The target, a pyridoxamine 5'-phosphate oxidase N-terminal domain-containing protein from unclassified Chloroflexota: MSDAEKREEFLKQGNVAVLATVDTKGRAHAAPIWYLYEGGQFIMATGRGSQKHKNVEAHPDVTLVVDDRTVPYYAVMARGRVEIGPRLTEEERTRMAVRYLGEELGRTYIARTQGENSVSIRLRPRKIIEYSGRAGRREGG

The starting binder, a nanobody: QVQLQESGGGLVQAGGSLRLSCAVSGITASSAIMYWYRQAPGKQRELVAIIFSNGITYYADSAKGRFTISRDNTKNTVYLQMDNLKPEDTAVYYCNAIYDFSDYWGQGTQVTVSS

Predicted structure:
Amino acid sequence: MSDAEKREEFLKQGNVAVLATVDTKGRAHAAPIWYLYEGGQFIMATGRGSQKHKNVEAHPDVTLVVDDRTVPYYAVMARGRVEIGPRLTEEERTRMAVRYLGEELGRTYIARTQGENSVSIRLRPRKIIEYSGRAGRREGG
Amino acid sequence: QVQLQESGGGLVQAGGSLRLSCAVSGITASSAIMYWYRQAPGKQRELVAIIFSNGITYYADSAKGRFTISRDNTKNTVYLQMDNLKPEDTAVYYCNAIYDFSDYWGQGTQVTVSS
Repeated sequence: MSDAEKREEFLKQGNVAVLATVDTKGRAHAAPIWYLYEGGQFIMATGRGSQKHKNVEAHPDVTLVVDDRTVPYYAVMARGRVEIGPRLTEEERTRMAVRYLGEELGRTYIARTQGENSVSIRLRPRKIIEYSGRAGRREGG
Repeated sequence: QVQLQESGGGLVQAGGSLRLSCAVSGITASSAIMYWYRQAPGKQRELVAIIFSNGITYYADSAKGRFTISRDNTKNTVYLQMDNLKPEDTAVYYCNAIYDFSDYWGQGTQVTVSS
């Protein structure tokens, strides 16, 4: 499997990501966030007026980190400018909830929530940086 | 910012009761969906109970009739009342919150039920 294919498979697993942003005073902010990875784009959401929302509205250049903290560690750092848009569609909300919670609990989550007070945050990375533990190993070993 | 801290675990005799607490900071507990999970040694983490933001509750089959999840909004705390405890309830119990399109976990509290 090529390095690009391995990265794509990893991003589709849906580990909880960390969104790194800058607040209005120029301070670093990092918070966990669910995402969908589709068509080379990270699709996320946050509550209207949340700290994540305020930060990306003021400073849309972000880094999204998706990592696996088990040996031999692997991480993808996606950097770029986000676009803020309308709340996720019901289809997008459902796919996200099912990915992170599984089918039963994901559908229970969707049945009990509406998501109306949210915005989407969409990142098409300008740059992707990968980290592998013990750098340089490319095959099993 | 968001922190969940469990307490109230310990050693209890079979047939006894414990009340677990999950102190929530950084968010209002009633604005999240709050969960209790447990994980016994060598087993997968399993759902025990859910309390939704509107107060509706859900219980796994293993917990029905014996366990009660509740929330005290004035203390920003979620509880799990566990009655008629059995040795198979021995596990680390975790508080979990879904808030702002992500999930948060406490570090867990040990419950040990002796026969």

Residues are numbered sequentially along each chain, without an antibody numbering scheme. The site on the target spans two strands (Pro32 and Ile33; Ala45 to Gly47), the loop residue Trp34, and helical residues including Lys52, Leu101, Tyr109 and Arg112. All structures and effects on binding described here come from computation, and none has been measured. Each step tests a substitution in the parent, meaning the best design so far.

Does I98W compromise binding relative to the parent?

Yes, the predicted loss is large. In the parent, Ile98 of the binder's CDR3 rests against the target's Trp34, Leu101 and Tyr109. With tryptophan there, the binder cannot be placed reliably, so its contacts are unknown. The indole is probably too bulky for the space, and Ile98 stays.

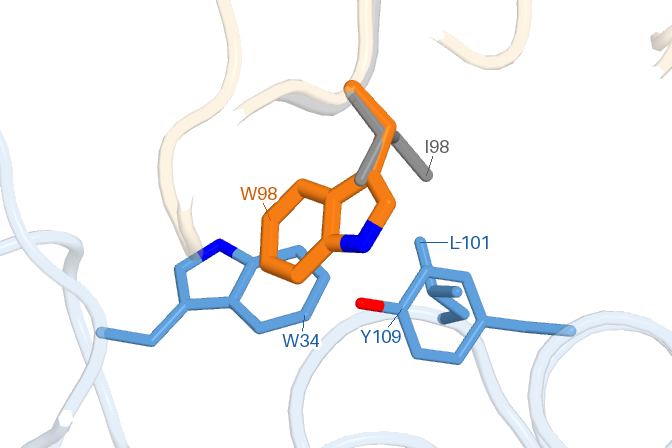
I98W laid onto the parent's pose, with the old side chain gray, the new one orange and the target's Trp34, Leu101 and Tyr109 blue. Only one of the repeated predictions is pictured each time, with dashes for its possible hydrogen bonds; only those that persist from model to model count as bonds in the text.

Is binding impaired by D100P?

Yes, it is predicted to be severely impaired. CDR3's Asp100 hydrogen-bonds to the target's Thr46 and Gly47 backbone, and holds Lys52 through a salt bridge and a backbone hydrogen bond. The variant yields no trustworthy complex, plausibly because proline removes the carboxylate and constrains the loop. Asp100 is kept.

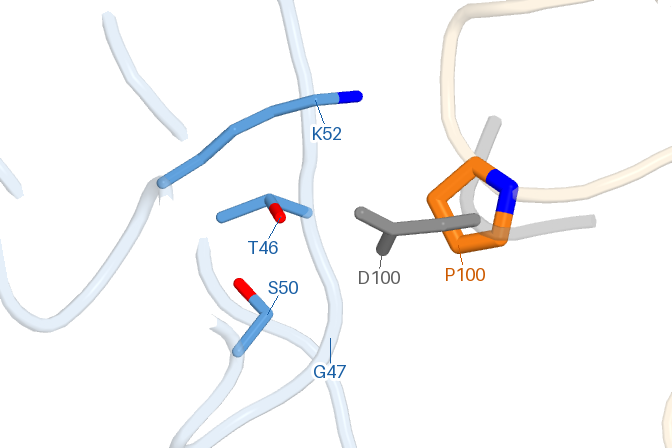
D100P laid onto the parent's pose, by the target's Thr46, Gly47 and Lys52.

Might the D103T variant be expected to bind more poorly?

No, it is expected to bind far better, and it becomes the parent. Asp103 in CDR3 both touches and hydrogen-bonds to the target's Trp34, while threonine keeps only the hydrogen bond. The contacts do not explain the gain, though a neutral side chain may be easier to shield from water beside the indole.

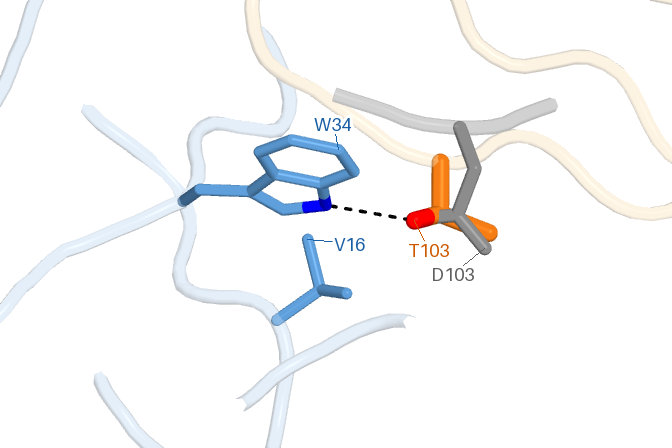
D103T with the target's Val16 and Trp34.

Does F101W favour or disfavour binding?

It disfavours binding in the prediction. CDR3's Phe101 makes a backbone-to-backbone hydrogen bond with the target's Trp34 and lies against Ala45, Thr46, Glu116 and Ser118. Tryptophan keeps most of this and reaches the target's Arg93, Met96 and Tyr109, but leaves Ser118, while the binder's Ile56 parts from the target's Arg112. The larger ring may shift the binder, and it is not adopted.

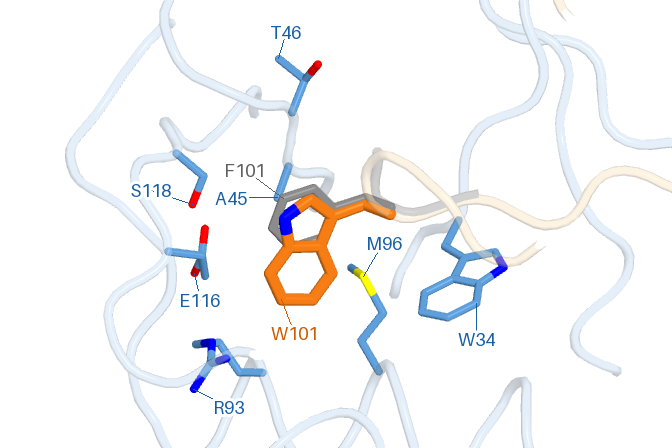
F101W among the target's Trp34, Ala45, Thr46, Arg93 and Met96.

Would the Y104F variant outcompete the parent for the target?

Plausibly not, as they are modelled as evenly matched. Either ring at this CDR3 position leans on the target's Pro32, suggesting that the hydroxyl adds little. The parent keeps Tyr104.

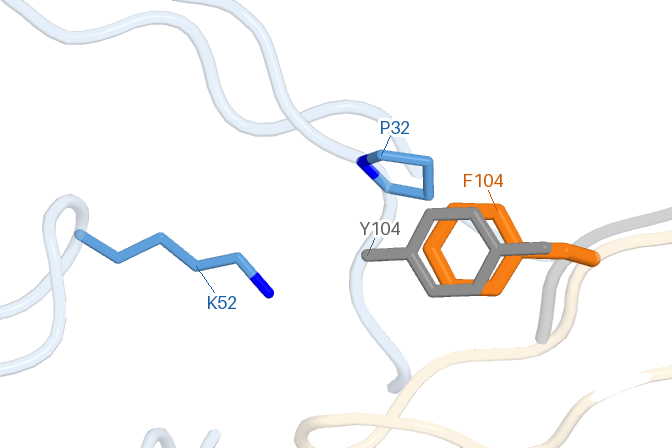
Y104F near the target's Pro32 and Lys52.

Does F52Q compromise binding?

Yes, computed binding is weaker. Phe52 in CDR2 lies against the target's helix at Thr108 and Arg112, whereas glutamine only grazes them, and the binder's Ile56 loses its contact with that arginine. A flexible amide seems a poor replacement for a broad, flat ring, so Phe52 remains.

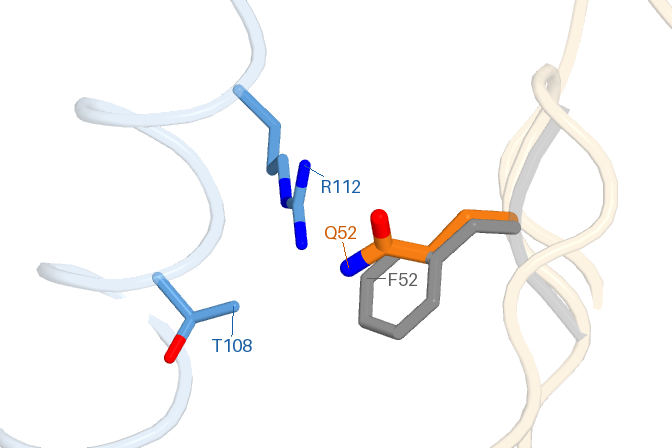
F52Q beside the target's Thr108 and Arg112.

Is binding impaired by S102A?

Not at all; predicted binding is enhanced. Ser102 in CDR3 touches the target's Pro32 and hydrogen-bonds to the target backbone at Pro32 and Ile33. Alanine retains only the nonpolar contact with Pro32. Those hydrogen bonds may not repay the cost of burying a hydroxyl, although the contacts alone cannot settle this. S102A joins D103T in the parent.

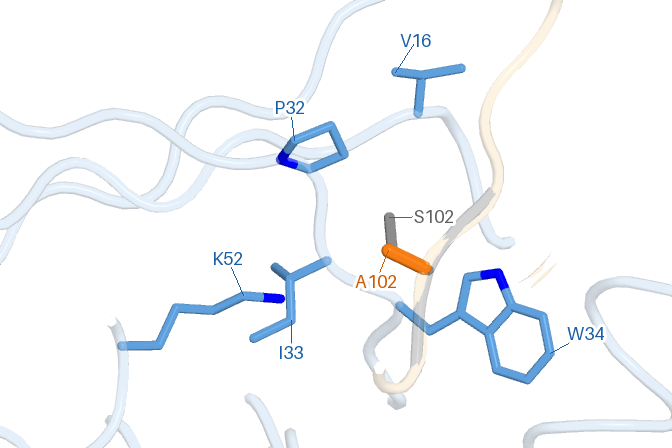
S102A with the target's Pro32, Ile33 and Trp34.

Might the A102V variant be expected to bind more poorly?

Yes, much poorer binding is expected. The binder's Ala102 sits against the target's Pro32, but with valine no dependable bound arrangement emerges. A branched side chain probably needs more room than this strand allows. Alanine stays.

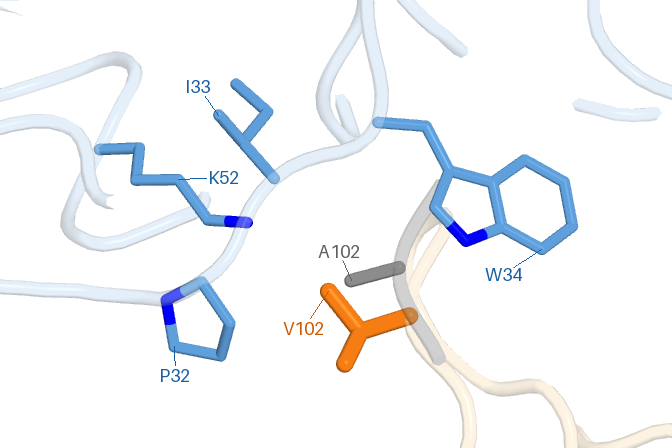
A102V by the target's Pro32, Ile33 and Trp34.

Does F101S favour or disfavour binding?

It strongly disfavours predicted binding and is dropped. Serine preserves CDR3's main-chain hydrogen bond to the target's Trp34 but gives up the ring's contacts with Ala45, Thr46, Glu116 and Ser118. The backbone bond appears insufficient without a side chain to fill the adjoining space.

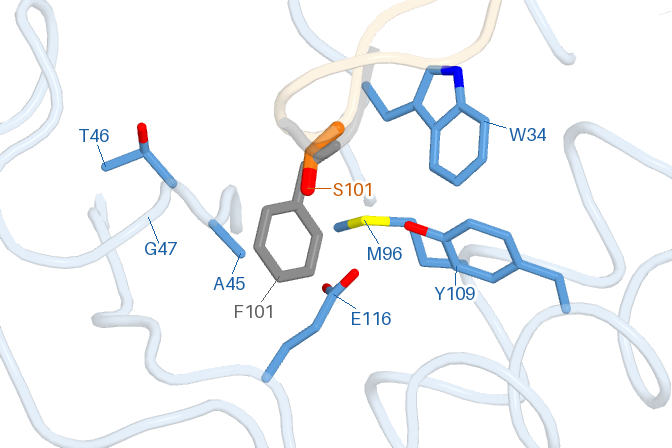
F101S among the target's Trp34, Ala45, Thr46 and Glu116.

Would the I33T variant outcompete the parent?

Yes, it is predicted to bind better. The binder's Ile33, in CDR1, meets the target's helical Tyr109, and so does threonine, leaving no obvious explanation in the contacts. A shorter side chain may simply fit more comfortably against the ring. The parent now carries I33T/S102A/D103T.

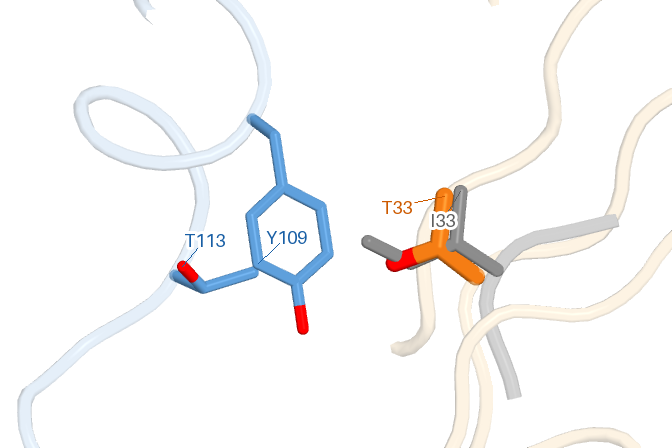
I33T beside the target's Tyr109 and Thr113.

Does F101M compromise binding relative to this parent?

Yes, modelled binding weakens. Methionine keeps CDR3's backbone bond to the target's Trp34 and the contact with Ala45, but loses Thr46 and Ser118. The binder's Ile56 also separates from the target's Arg112. Hydrophobicity without the ring's shape seems inadequate, and Phe101 is retained.

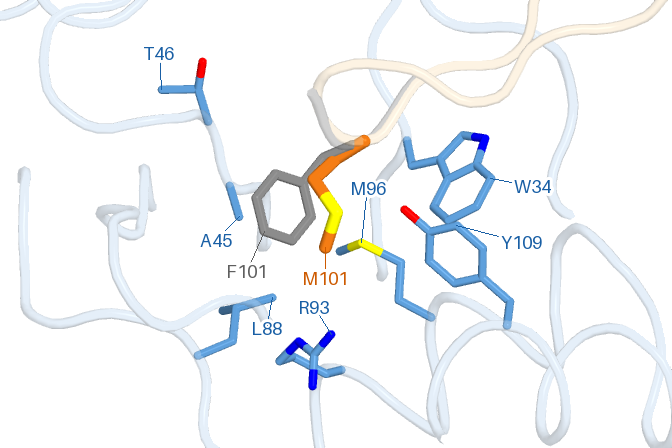
F101M among the target's Trp34, Ala45, Thr46 and Met96.

Is binding impaired by F101Y?

No, it is predicted to be preserved. Tyrosine reproduces phenylalanine's contacts at this CDR3 position and adds a hydrogen bond to the target's Ser118. That bond brings no clear benefit, suggesting that the shared six-membered ring is what matters. The parent is unchanged.

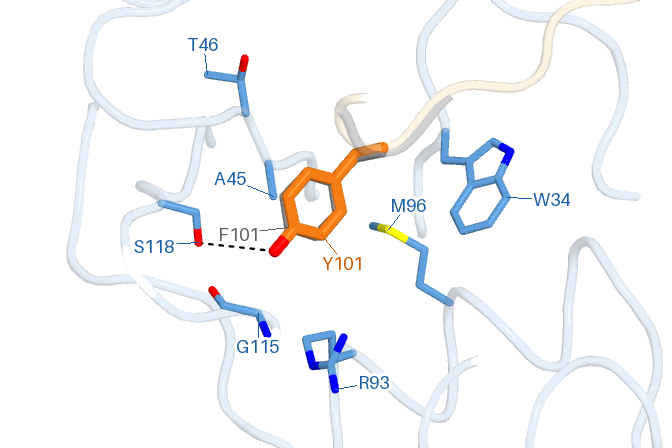
F101Y with the target's Trp34, Ala45, Thr46 and Ser118.

Might the F52Y variant be expected to bind more poorly?

No, similar binding is expected. Both phenylalanine and tyrosine in CDR2 rest against the target's Arg112. Aromatic faces generally pair well with arginine, and the added hydroxyl appears to be tolerated without helping. Phe52 stays.

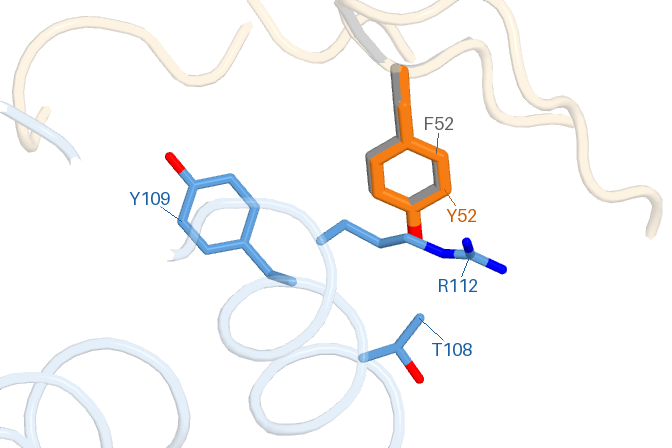
F52Y near the target's Thr108, Tyr109 and Arg112.

Does I56S favour or disfavour binding?

It does neither in the prediction. CDR2's Ile56 presses against the target's Arg112, whereas serine hydrogen-bonds to it, and the backbone of the binder's Thr57 gains a bond to the same arginine. Polar contacts seem to make up for the lost packing, but the substitution is not carried forward.

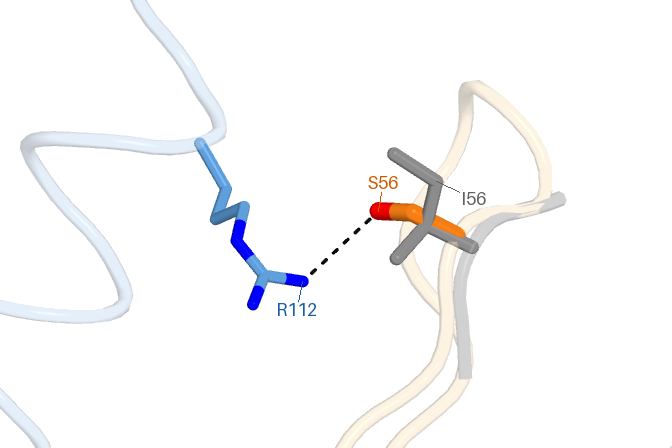
I56S beside the target's Arg112.

Would the T33V variant outcompete the parent?

Plausibly not, since their computed binding is about equal. Valine in CDR1 touches the target's Tyr109 as threonine does. The two are similar in shape, so the earlier gain over isoleucine probably reflects smaller size more than polarity. Thr33 remains.

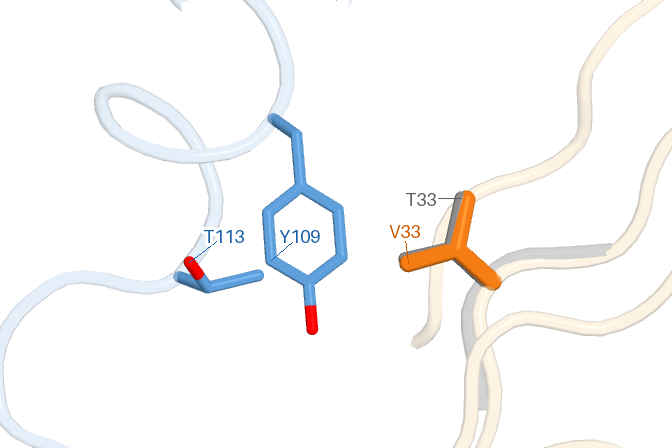
T33V with the target's Tyr109 and Thr113.

Does F52L compromise binding?

Yes, predicted binding falls sharply. Leucine in CDR2 still reaches the target's Arg112, but the binder's Thr33 and Ile56 lose touch with the target's Tyr109 and Arg112, respectively, while the binder's Ile50 newly meets the target's Leu105. This suggests that a flat ring helps seat the binder along the helix. Phe52 is kept.

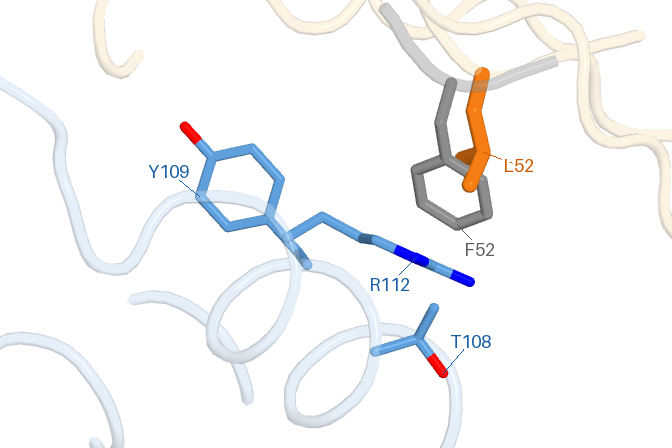
F52L near the target's Thr108, Tyr109 and Arg112.

Is binding impaired by A102V now that the parent carries Thr33?

Yes, the predicted impairment is again large. Where CDR3's Ala102 touches only the target's Pro32, valine also meets the target's Ile33 and Trp34. The binder's neighbouring Thr103 now rests against that tryptophan but loses its hydrogen bond to it. The added contacts probably signal crowding, and alanine is retained.

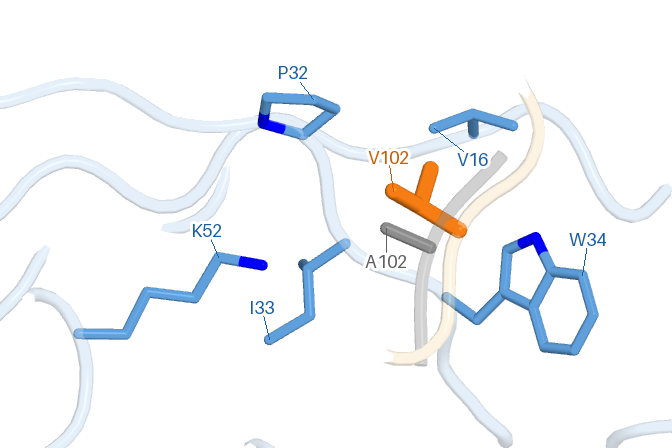
A102V among the target's Val16, Pro32, Ile33 and Trp34.

Might the I98F variant be expected to bind more poorly?

Yes, far poorer binding is expected. CDR3's Ile98 nestles among the target's Trp34, Leu101 and Tyr109, whereas the phenylalanine variant cannot be positioned with any certainty. As with tryptophan, a rigid aromatic ring seems not to fit despite the hydrophobic surroundings. Ile98 stays.

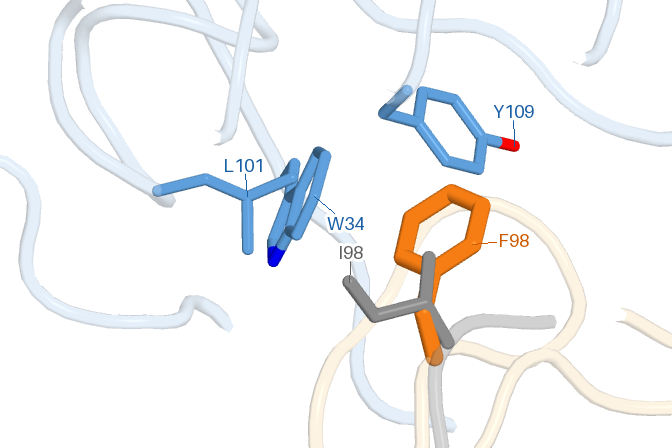
I98F with the target's Trp34, Leu101 and Tyr109.

Which design comes out best overall?

It is the I33T/S102A/D103T variant, which has a confidently modelled interface and is predicted to bind far better than the starting nanobody.

Its sequence: QVQLQESGGGLVQAGGSLRLSCAVSGITASSATMYWYRQAPGKQRELVAIIFSNGITYYADSAKGRFTISRDNTKNTVYLQMDNLKPEDTAVYYCNAIYDFATYWGQGTQVTVSS

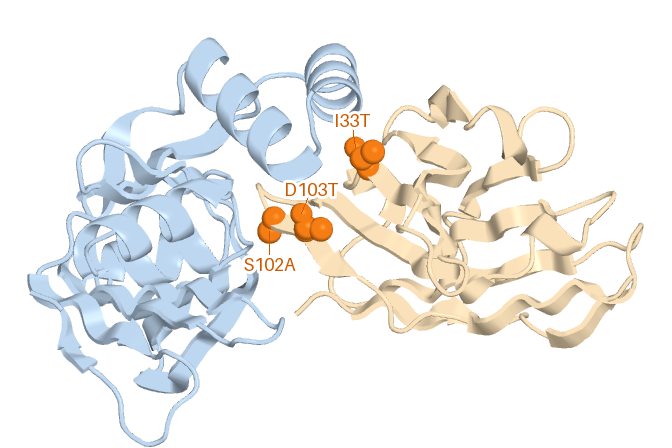
The whole final complex, with the target pale blue, the binder pale orange and the I33T/S102A/D103T side chains as orange spheres.

What does this target want from a binder?

The predictions favour a closely fitted CDR3. They call for isoleucine at binder position 98, against the target's Trp34, Leu101 and Tyr109, and phenylalanine or tyrosine at 101, over the target's Ala45, Thr46 and Ser118. Aspartate suits 100, facing the target's Thr46 and Lys52, although proline is the only alternative tried. Small alanine is preferred at 102 and neutral threonine at 103, while tyrosine and phenylalanine serve equally at 104.

Along the target's helix, the predictions favour a small branched residue, threonine or valine, at binder position 33, and phenylalanine or tyrosine at 52. Binder position 56 can meet the target's Arg112 through either packing or hydrogen bonding.

The substitutions to avoid in the binder are aromatics at 98, proline at 100, valine at 102, tryptophan at 101, and loss of the ring at 52 or 101. Extra contacts do not reliably improve predicted binding here, and side-chain size and shape appear to be the better guide.